User: The target is the transcriptional regulator Rv3488: MREFQRAAVRLHILHHAADNEVHGAWLTQELSRHGYRVSPGTLYPTLHRLEADGLLVSEQRVVDGRARRVYRATPAGRAALTEDRRALEELAREVLGGQSHTAGNGT

The starting design is an 88-residue minibinder: MLSDEHADLLIEGLRIILEGSPDSLRKFDEAVFKFDKVLNNEQKDMVFKIIAKTGGGDKEAAKKAIEEAQIGNEKAKIVMEIVNKILQ

The two are predicted to dock like this:
Amino acid sequence: MREFQRAAVRLHILHHAADNEVHGAWLTQELSRHGYRVSPGTLYPTLHRLEADGLLVSEQRVVDGRARRVYRATPAGRAALTEDRRALEELAREVLGGQSHTAGNGT
Amino acid sequence: MLSDEHADLLIEGLRIILEGSPDSLRKFDEAVFKFDKVLNNEQKDMVFKIIAKTGGGDKEAAKKAIEEAQIGNEKAKIVMEIVNKILQ
């Protein structure tokens, strides 16, 4: 479960950062609403790694009177999101939908 | 290499994780802001590696990351104590 949660956290980060600027506290609250209890020890190292890999960029900004580091996806980050979505669709088909084993209606 | 001041920032982050209170997410975000102000990229890599290995439950990897950061002996003992408490 921990490895799957890490993959889901990466996907959520890229998903939100592709269309918006995001910060860590917001991401943590957003993930919690989806049932992911993500510790700071998982989230913030993931954000750091994604930026170091060139998938995110960040800047310091004042948001609601608080200084925060906001992140957004780079072109490489958007490409990685596209690949992650495709892999997720394939995994979901294999594990949840399972159409590769039988033809026709059933079960 | 992490100086004693840099190690204090790492200790702050680890104590927030150990506490695990409802407010820990906000506190950690503030700690990360301090990381960005004080640490260069290499130092941030070291700090986040220790945090990640601790959060991942890998005590031996966390210990190795602490050694690689070349933290002074007194601060390294404190870091290791907190890591052990987080991991049991």

Where does it sit?

Reply: The binder's second and third helices cover the target's Pro40, Gly41, Tyr44, Pro45 and His48. The second also reaches a positively charged target strand carrying Arg66, Arg68 and Arg69. All structures and outcomes here are computed, so each ranking reflects a prediction rather than a measurement.

User: What happens with the binder substitutions D29V and D36Y?

Reply: Both lie on helix 2. Asp29 hydrogen-bonds to the target's Tyr44 and forms a salt bridge with its Arg68, while Asp36 pairs with its Arg69. The variant ranks far worse and has no reliable pose. Removing two negative charges beside an arginine-rich strand is a plausible cause. The start remains the template, the design on which variants are built and against which they are judged.

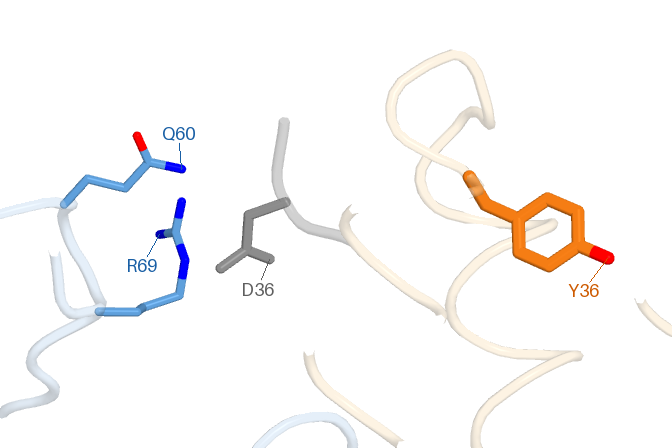
D36Y is overlaid on the earlier pose near target Gln60 and Arg69, with the old side chain gray, the new one orange and target residues blue. Dashes in these pictures mark polar contacts in a single prediction; the text counts only contacts that most of the models share.

User: And D29F with D36L?

Reply: These replace the same aspartates facing target Arg68 and Arg69. Predicted binding is again much weaker, and the binder's placement is uncertain. Hydrophobic side chains probably cannot stand in for both charge pairs.

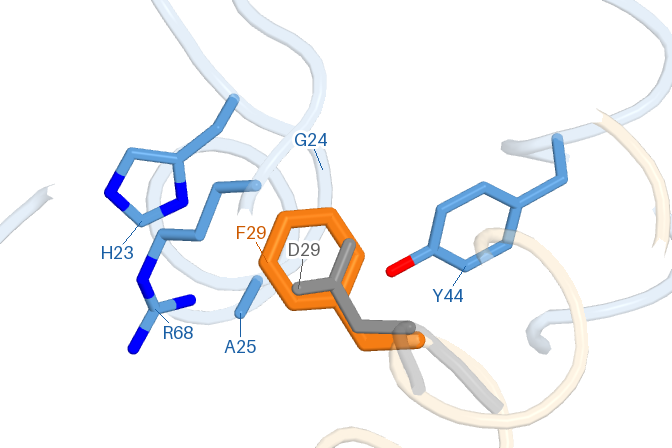
D29F is laid onto the earlier pose beside target His23, Tyr44 and Arg68.

User: What about L25F and I51F?

Reply: Binder Leu25, on helix 2, rests against target Thr28 and Pro40, and Ile51, on helix 3, against target Gly41 and Pro45. This variant ranks better and becomes the template. Phe25 keeps leucine's partners, adds target Ala25, Ser39 and Leu43, and makes a backbone hydrogen bond to Tyr44. Phe51 only grazes its neighbors. Elsewhere, binder Ile17 gains contact with target Gly41, though Asp29 loses its salt bridge and Asp36 its packing. The gain likely comes from the ring at 25 covering more surface.

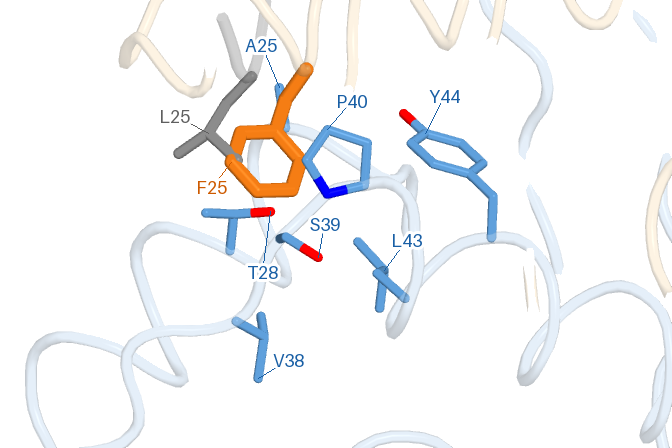
L25F is shown among target Ala25, Thr28, Pro40, Leu43 and Tyr44.

User: How do F25Q and A52T fare?

Reply: Binder Phe25 fills that patch around target Pro40, and Ala52, on helix 3, touches target Pro45. The ranking drops sharply, with no dependable pose. Flexible, polar glutamine may replace the ring poorly, and threonine may crowd the proline.

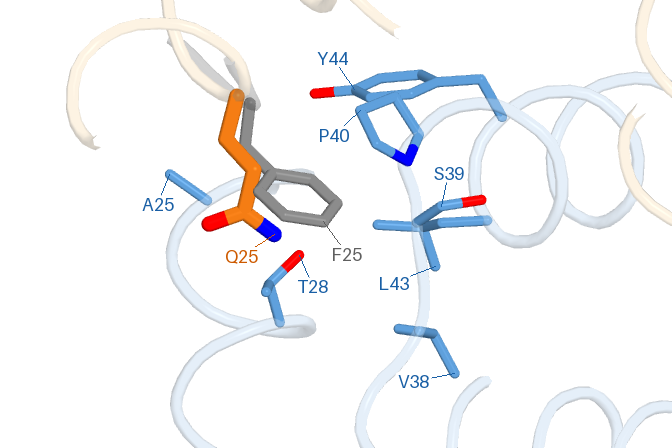
F25Q is superimposed on the earlier pose near target Thr28, Pro40 and Leu43.

User: What about F28V with D36L?

Reply: Binder Phe28, on helix 2, lies against target Pro40 and Tyr44, and Asp36 pairs with target Arg69. Binding is predicted to be far weaker. No trustworthy pose emerges, but the loss of aromatic surface, of charge or of both could explain it.

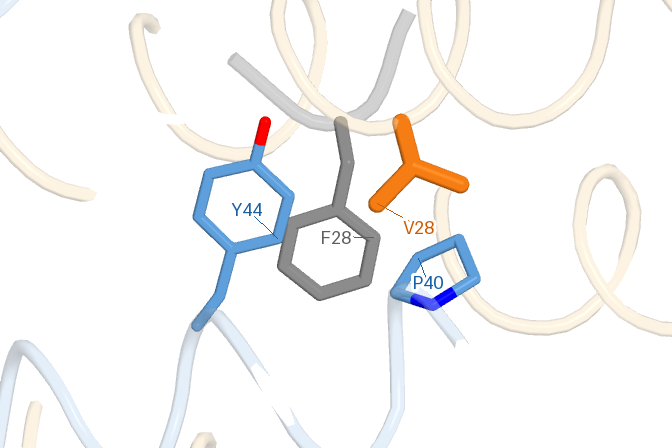
F28V appears beside target Pro40 and Tyr44.

User: And I17Y with F33E?

Reply: Binder Ile17 reaches target Gly41 from helix 1, and Phe33 meets target Gln60 from helix 2. The variant ranks much worse and cannot be placed with confidence. Tyrosine may be too bulky, or glutamate may give up useful hydrophobic contact.

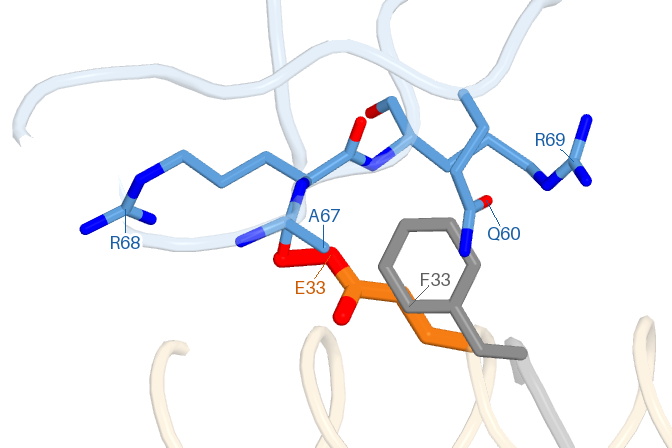
F33E is drawn with target Gln60, Ala67, Arg68 and Arg69.

User: What do F51I and G55S do?

Reply: On binder helix 3, Phe51 only brushes target Gly41 and Pro45, and Gly55 hardly reaches target Gly41 and Thr42. Predicted binding is stronger, and both substitutions enter the template. The restored Ile51 settles against Gly41 and Pro45, while Ser55 touches Gly41 and hydrogen-bonds to its backbone. Glycine leaves the target's backbone accessible, which may suit a small hydroxyl group, though either substitution could supply the gain.

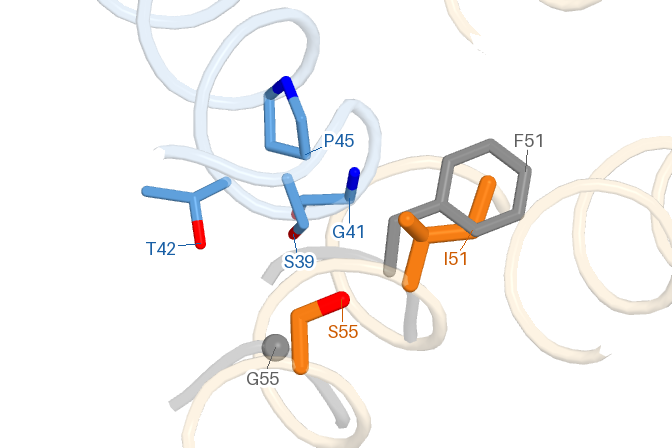
G55S and F51I are shown facing target Gly41, Thr42 and Pro45.

User: How about D29F and F48W?

Reply: Binder Asp29 hydrogen-bonds to target Tyr44, and Phe48, on helix 3, nestles among target Tyr44, Pro45 and His48. This pair ranks far worse, leaving the pose unresolved. Disturbing two partners of the same tyrosine may be too costly.

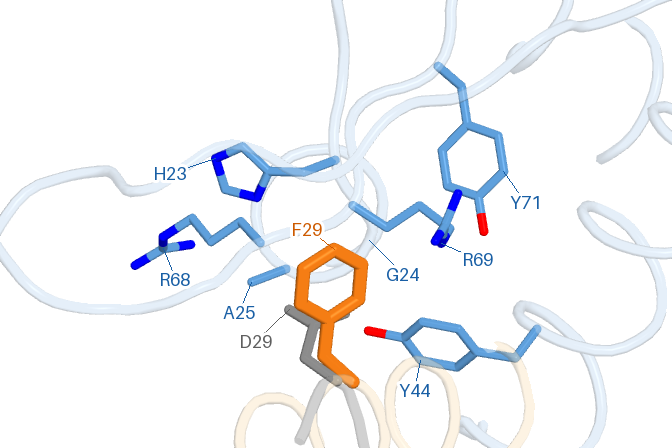
D29F is overlaid on the earlier pose near target His23, Tyr44 and Arg68.

User: And I17F with D29E?

Reply: Binder Ile17 contacts target Gly41, and Asp29 both touches and hydrogen-bonds to target Tyr44. Predicted binding weakens. Phe17 adds contact with target Ser39, and Glu29 forms a salt bridge with target Arg68 but leaves Tyr44. That suggests charge alone is not enough at position 29.

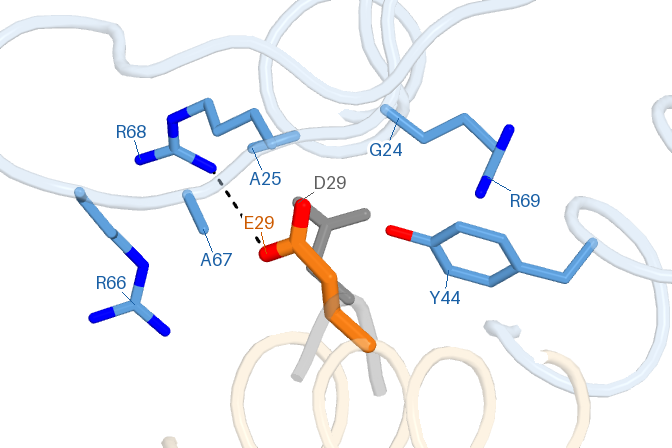
D29E appears with target Tyr44, Arg66 and Arg68.

User: What comes of F25Y and A52V?

Reply: Binder Phe25 contacts target Thr28, Ser39, Pro40 and Leu43, and Ala52 meets target Pro45. The variant ranks worse. Tyr25 hydrogen-bonds to the backbone of target Val38 but loses Leu43 and the bond to Tyr44. Val52 still touches Pro45, yet binder Ile51 loses that contact and Ser55 its hydrogen bond. The hydroxyl may redirect the ring, while valine may nudge helix 3 away.

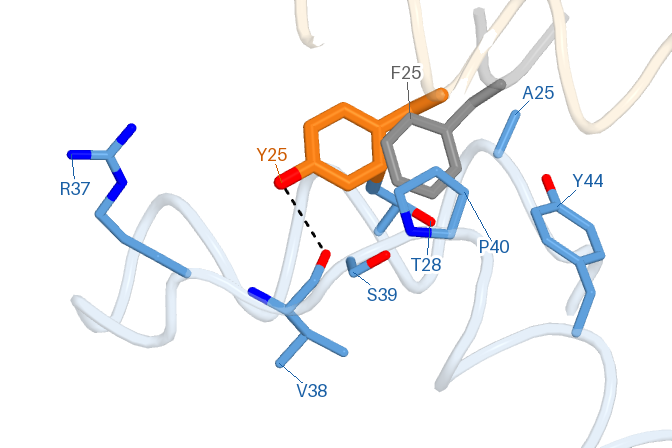
F25Y is shown near target Thr28, Val38, Ser39 and Pro40.

User: What if A52V comes with D45Q?

Reply: Binder Ala52 sits against target Pro45, and Asp45, also on helix 3, hydrogen-bonds to target His48. Expected binding is much weaker, with no credible pose. Crowding and a lost negative charge are possible causes, but there are no contacts to settle it.

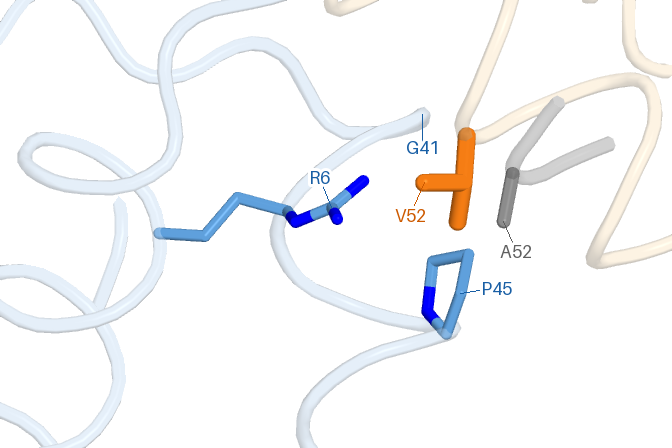
A52V is drawn beside target Arg6, Gly41 and Pro45.

User: And D29F with F33Q?

Reply: Binder Asp29 bonds to target Tyr44, and Phe33 leans on target Gln60 and Ala67. The result ranks far below the template, and its placement is unclear. Losing a hydrogen bond and a hydrophobic contact on adjacent helical turns may be responsible.

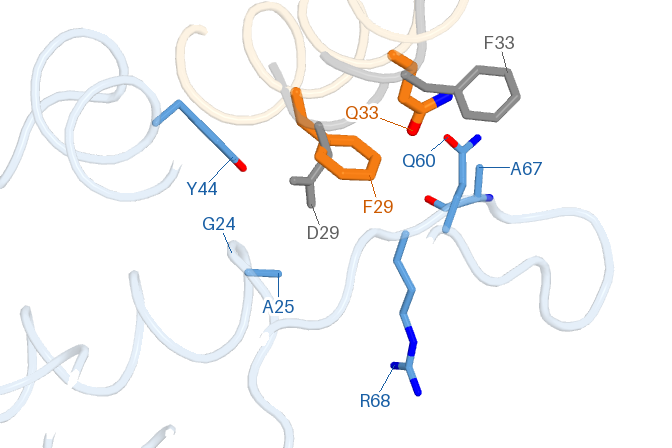
D29F and F33Q appear with target Tyr44, Gln60, Ala67 and Arg68.

User: How do R26W and D29L compare?

Reply: Binder Arg26, on helix 2, lies near the similarly charged target Arg66, while Asp29 bonds to target Tyr44. Predicted binding is far weaker, without a reliable pose. Any relief of repulsion seems outweighed, perhaps by the missing aspartate or the bulk of tryptophan.

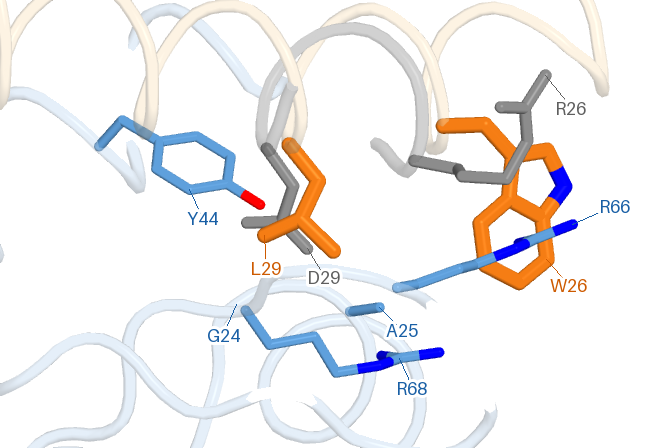
R26W and D29L are laid onto the earlier pose near target Tyr44, Arg66 and Arg68.

User: What about D36L and K44M?

Reply: Binder Asp36 has a salt bridge with target Arg69, and Lys44, on helix 3, skims target His48. This ranks worse. Leu36 still touches Arg69 and Met44 rests on His48, but that packing apparently does not repay the lost charge pair.

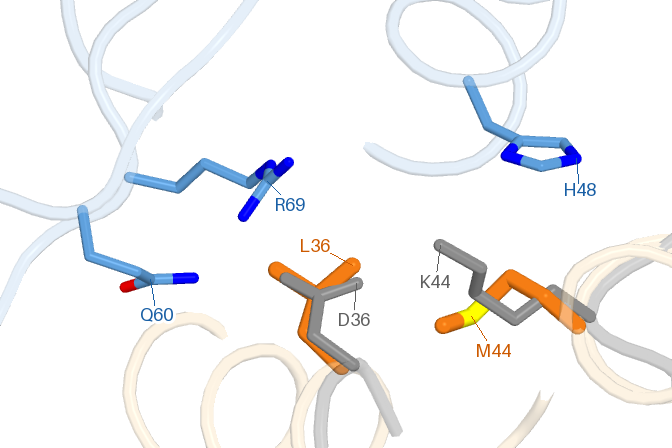
D36L and K44M are shown with target His48, Gln60 and Arg69.

User: And R26D with F33V?

Reply: Binder Arg26 faces the positive charge of target Arg66, and Phe33 contacts target Gln60 and Ala67. Predicted binding is far stronger, making this the template. Asp26 touches Arg66 and pairs with target Arg68. Val33 keeps the ring's partners and adds target Arg68 and Arg69. Binder Asp29 also gains packing against Arg68 and hydrogen bonds to the backbone of target Gly24 and Ala25. Reversing the charge probably turns repulsion into attraction, and the smaller valine may let helix 2 sit closer, though their contributions cannot be separated.

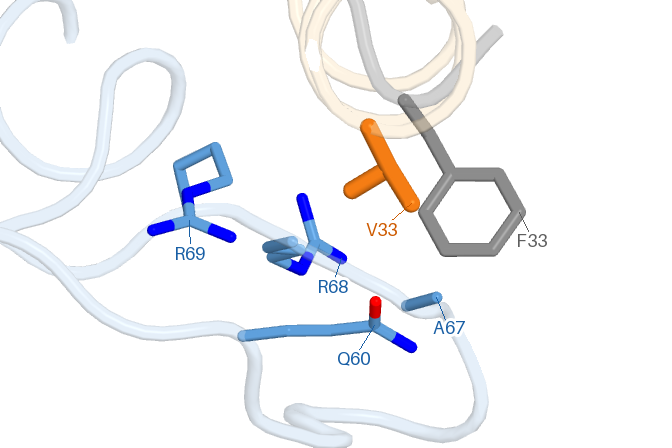
F33V is drawn against target Gln60, Ala67, Arg68 and Arg69.

User: What follows from D26E and E30K?

Reply: On binder helix 2, Asp26 pairs with target Arg68 and Glu30 with target Arg66. The variant ranks lower. Glu26 bridges both arginines, but Lys30 finds no lasting partner, and binder Asp29 and Val33 lose some packing. Returning a positive charge to this face is the likelier problem, though the longer acid may also shift the fit.

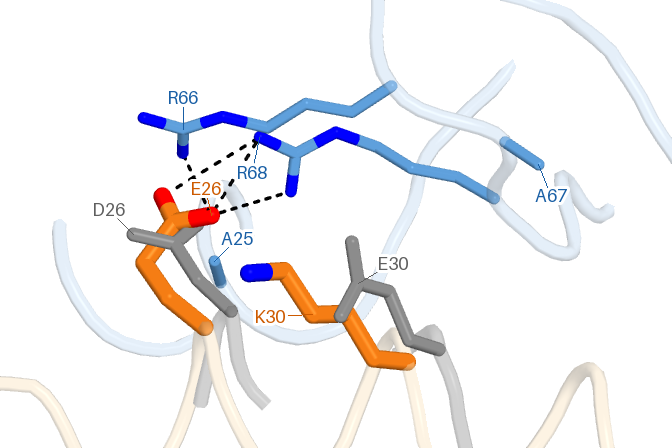
D26E and E30K appear near target Ala25, Arg66 and Arg68.

User: How about F28V and S55T?

Reply: Binder Phe28 contacts target Pro40 and Tyr44, and Ser55 touches target Gly41. Computed binding is much weaker. Val28 keeps both partners and Thr55 hydrogen-bonds to the Gly41 backbone, while binder Ile17 loses Gly41. These contacts do not explain so large a drop, although valine probably buries less surface than phenylalanine.

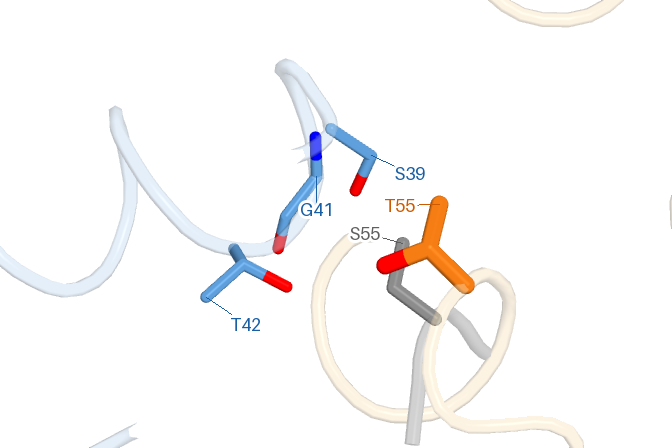
S55T is shown beside target Ser39, Gly41 and Thr42.

User: And D29E with V33T?

Reply: Binder Asp29 hydrogen-bonds to target His23, Tyr44 and the backbone of Gly24 and Ala25, and pairs with Arg68. Val33 lies across target Gln60, Ala67, Arg68 and Arg69. This variant ranks worse. Glu29 keeps Tyr44 and the salt bridge, but trades the bonds to target residues 23 to 25 for one to the Arg69 backbone. Thr33 merely grazes Gln60, and binder Phe25 loses target Ala25 and Tyr44. Glutamate may be too long here, and threonine too polar.

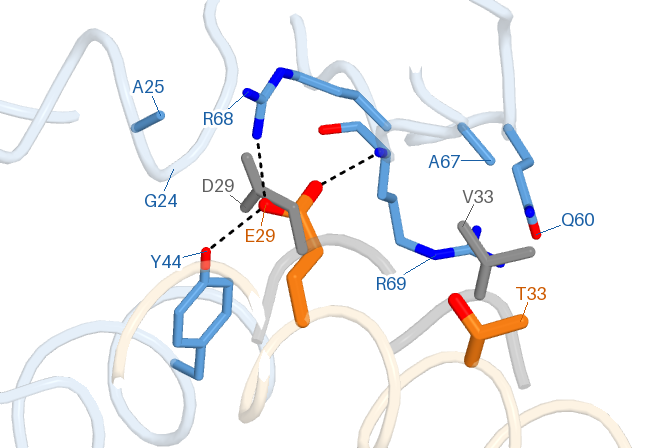
D29E and V33T are drawn with target Tyr44, Gln60, Arg68 and Arg69.

User: Which design ranks best overall?

Reply: The template carrying L25F, R26D, F33V and G55S ranks far better than the start and has a confidently predicted interface. Its sequence is: MLSDEHADLLIEGLRIILEGSPDSFDKFDEAVVKFDKVLNNEQKDMVFKIIAKTSGGDKEAAKKAIEEAQIGNEKAKIVMEIVNKILQ

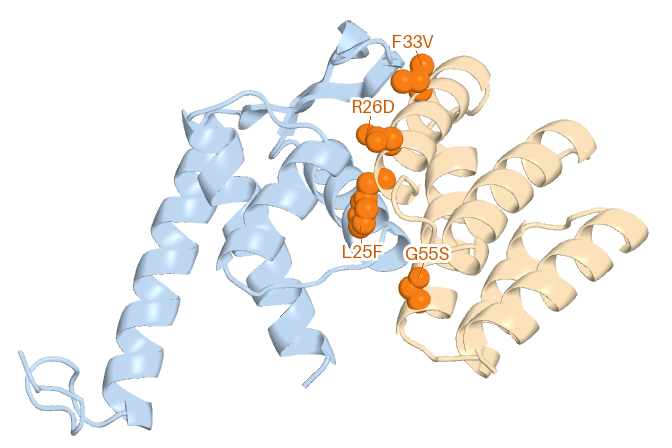
The whole complex shows the target in pale blue and the binder in pale orange, with side chains that differ from the start as orange spheres.

User: What does this target want from a binder?

Reply: The predictions favor a hydrophobic center with acids alongside it. Binder Phe25, Phe28 and Phe48 cover the target surface around Pro40, Tyr44 and Pro45. Binder Ile17, Ile51 and the small Ala52 and Ser55 fit the area around target Gly41 and Pro45, while a compact, nonpolar Val33 suits the strands.

Binder Asp26, Glu30 and Asp36 complement the target's strand arginines, and Asp45 meets target His48 and Arg49. The short Asp29 links target Tyr44, Arg68 and nearby backbone, and every variant replacing it ranks lower.

Because substitutions come in pairs, these individual preferences are inferences. On the binder, the predictions argue against positive charges at 26 or 30, hydrophobic replacements at 29 or 36, polar side chains at 25 or 33, a smaller residue at 28, and extra bulk at 17, 48 or 52.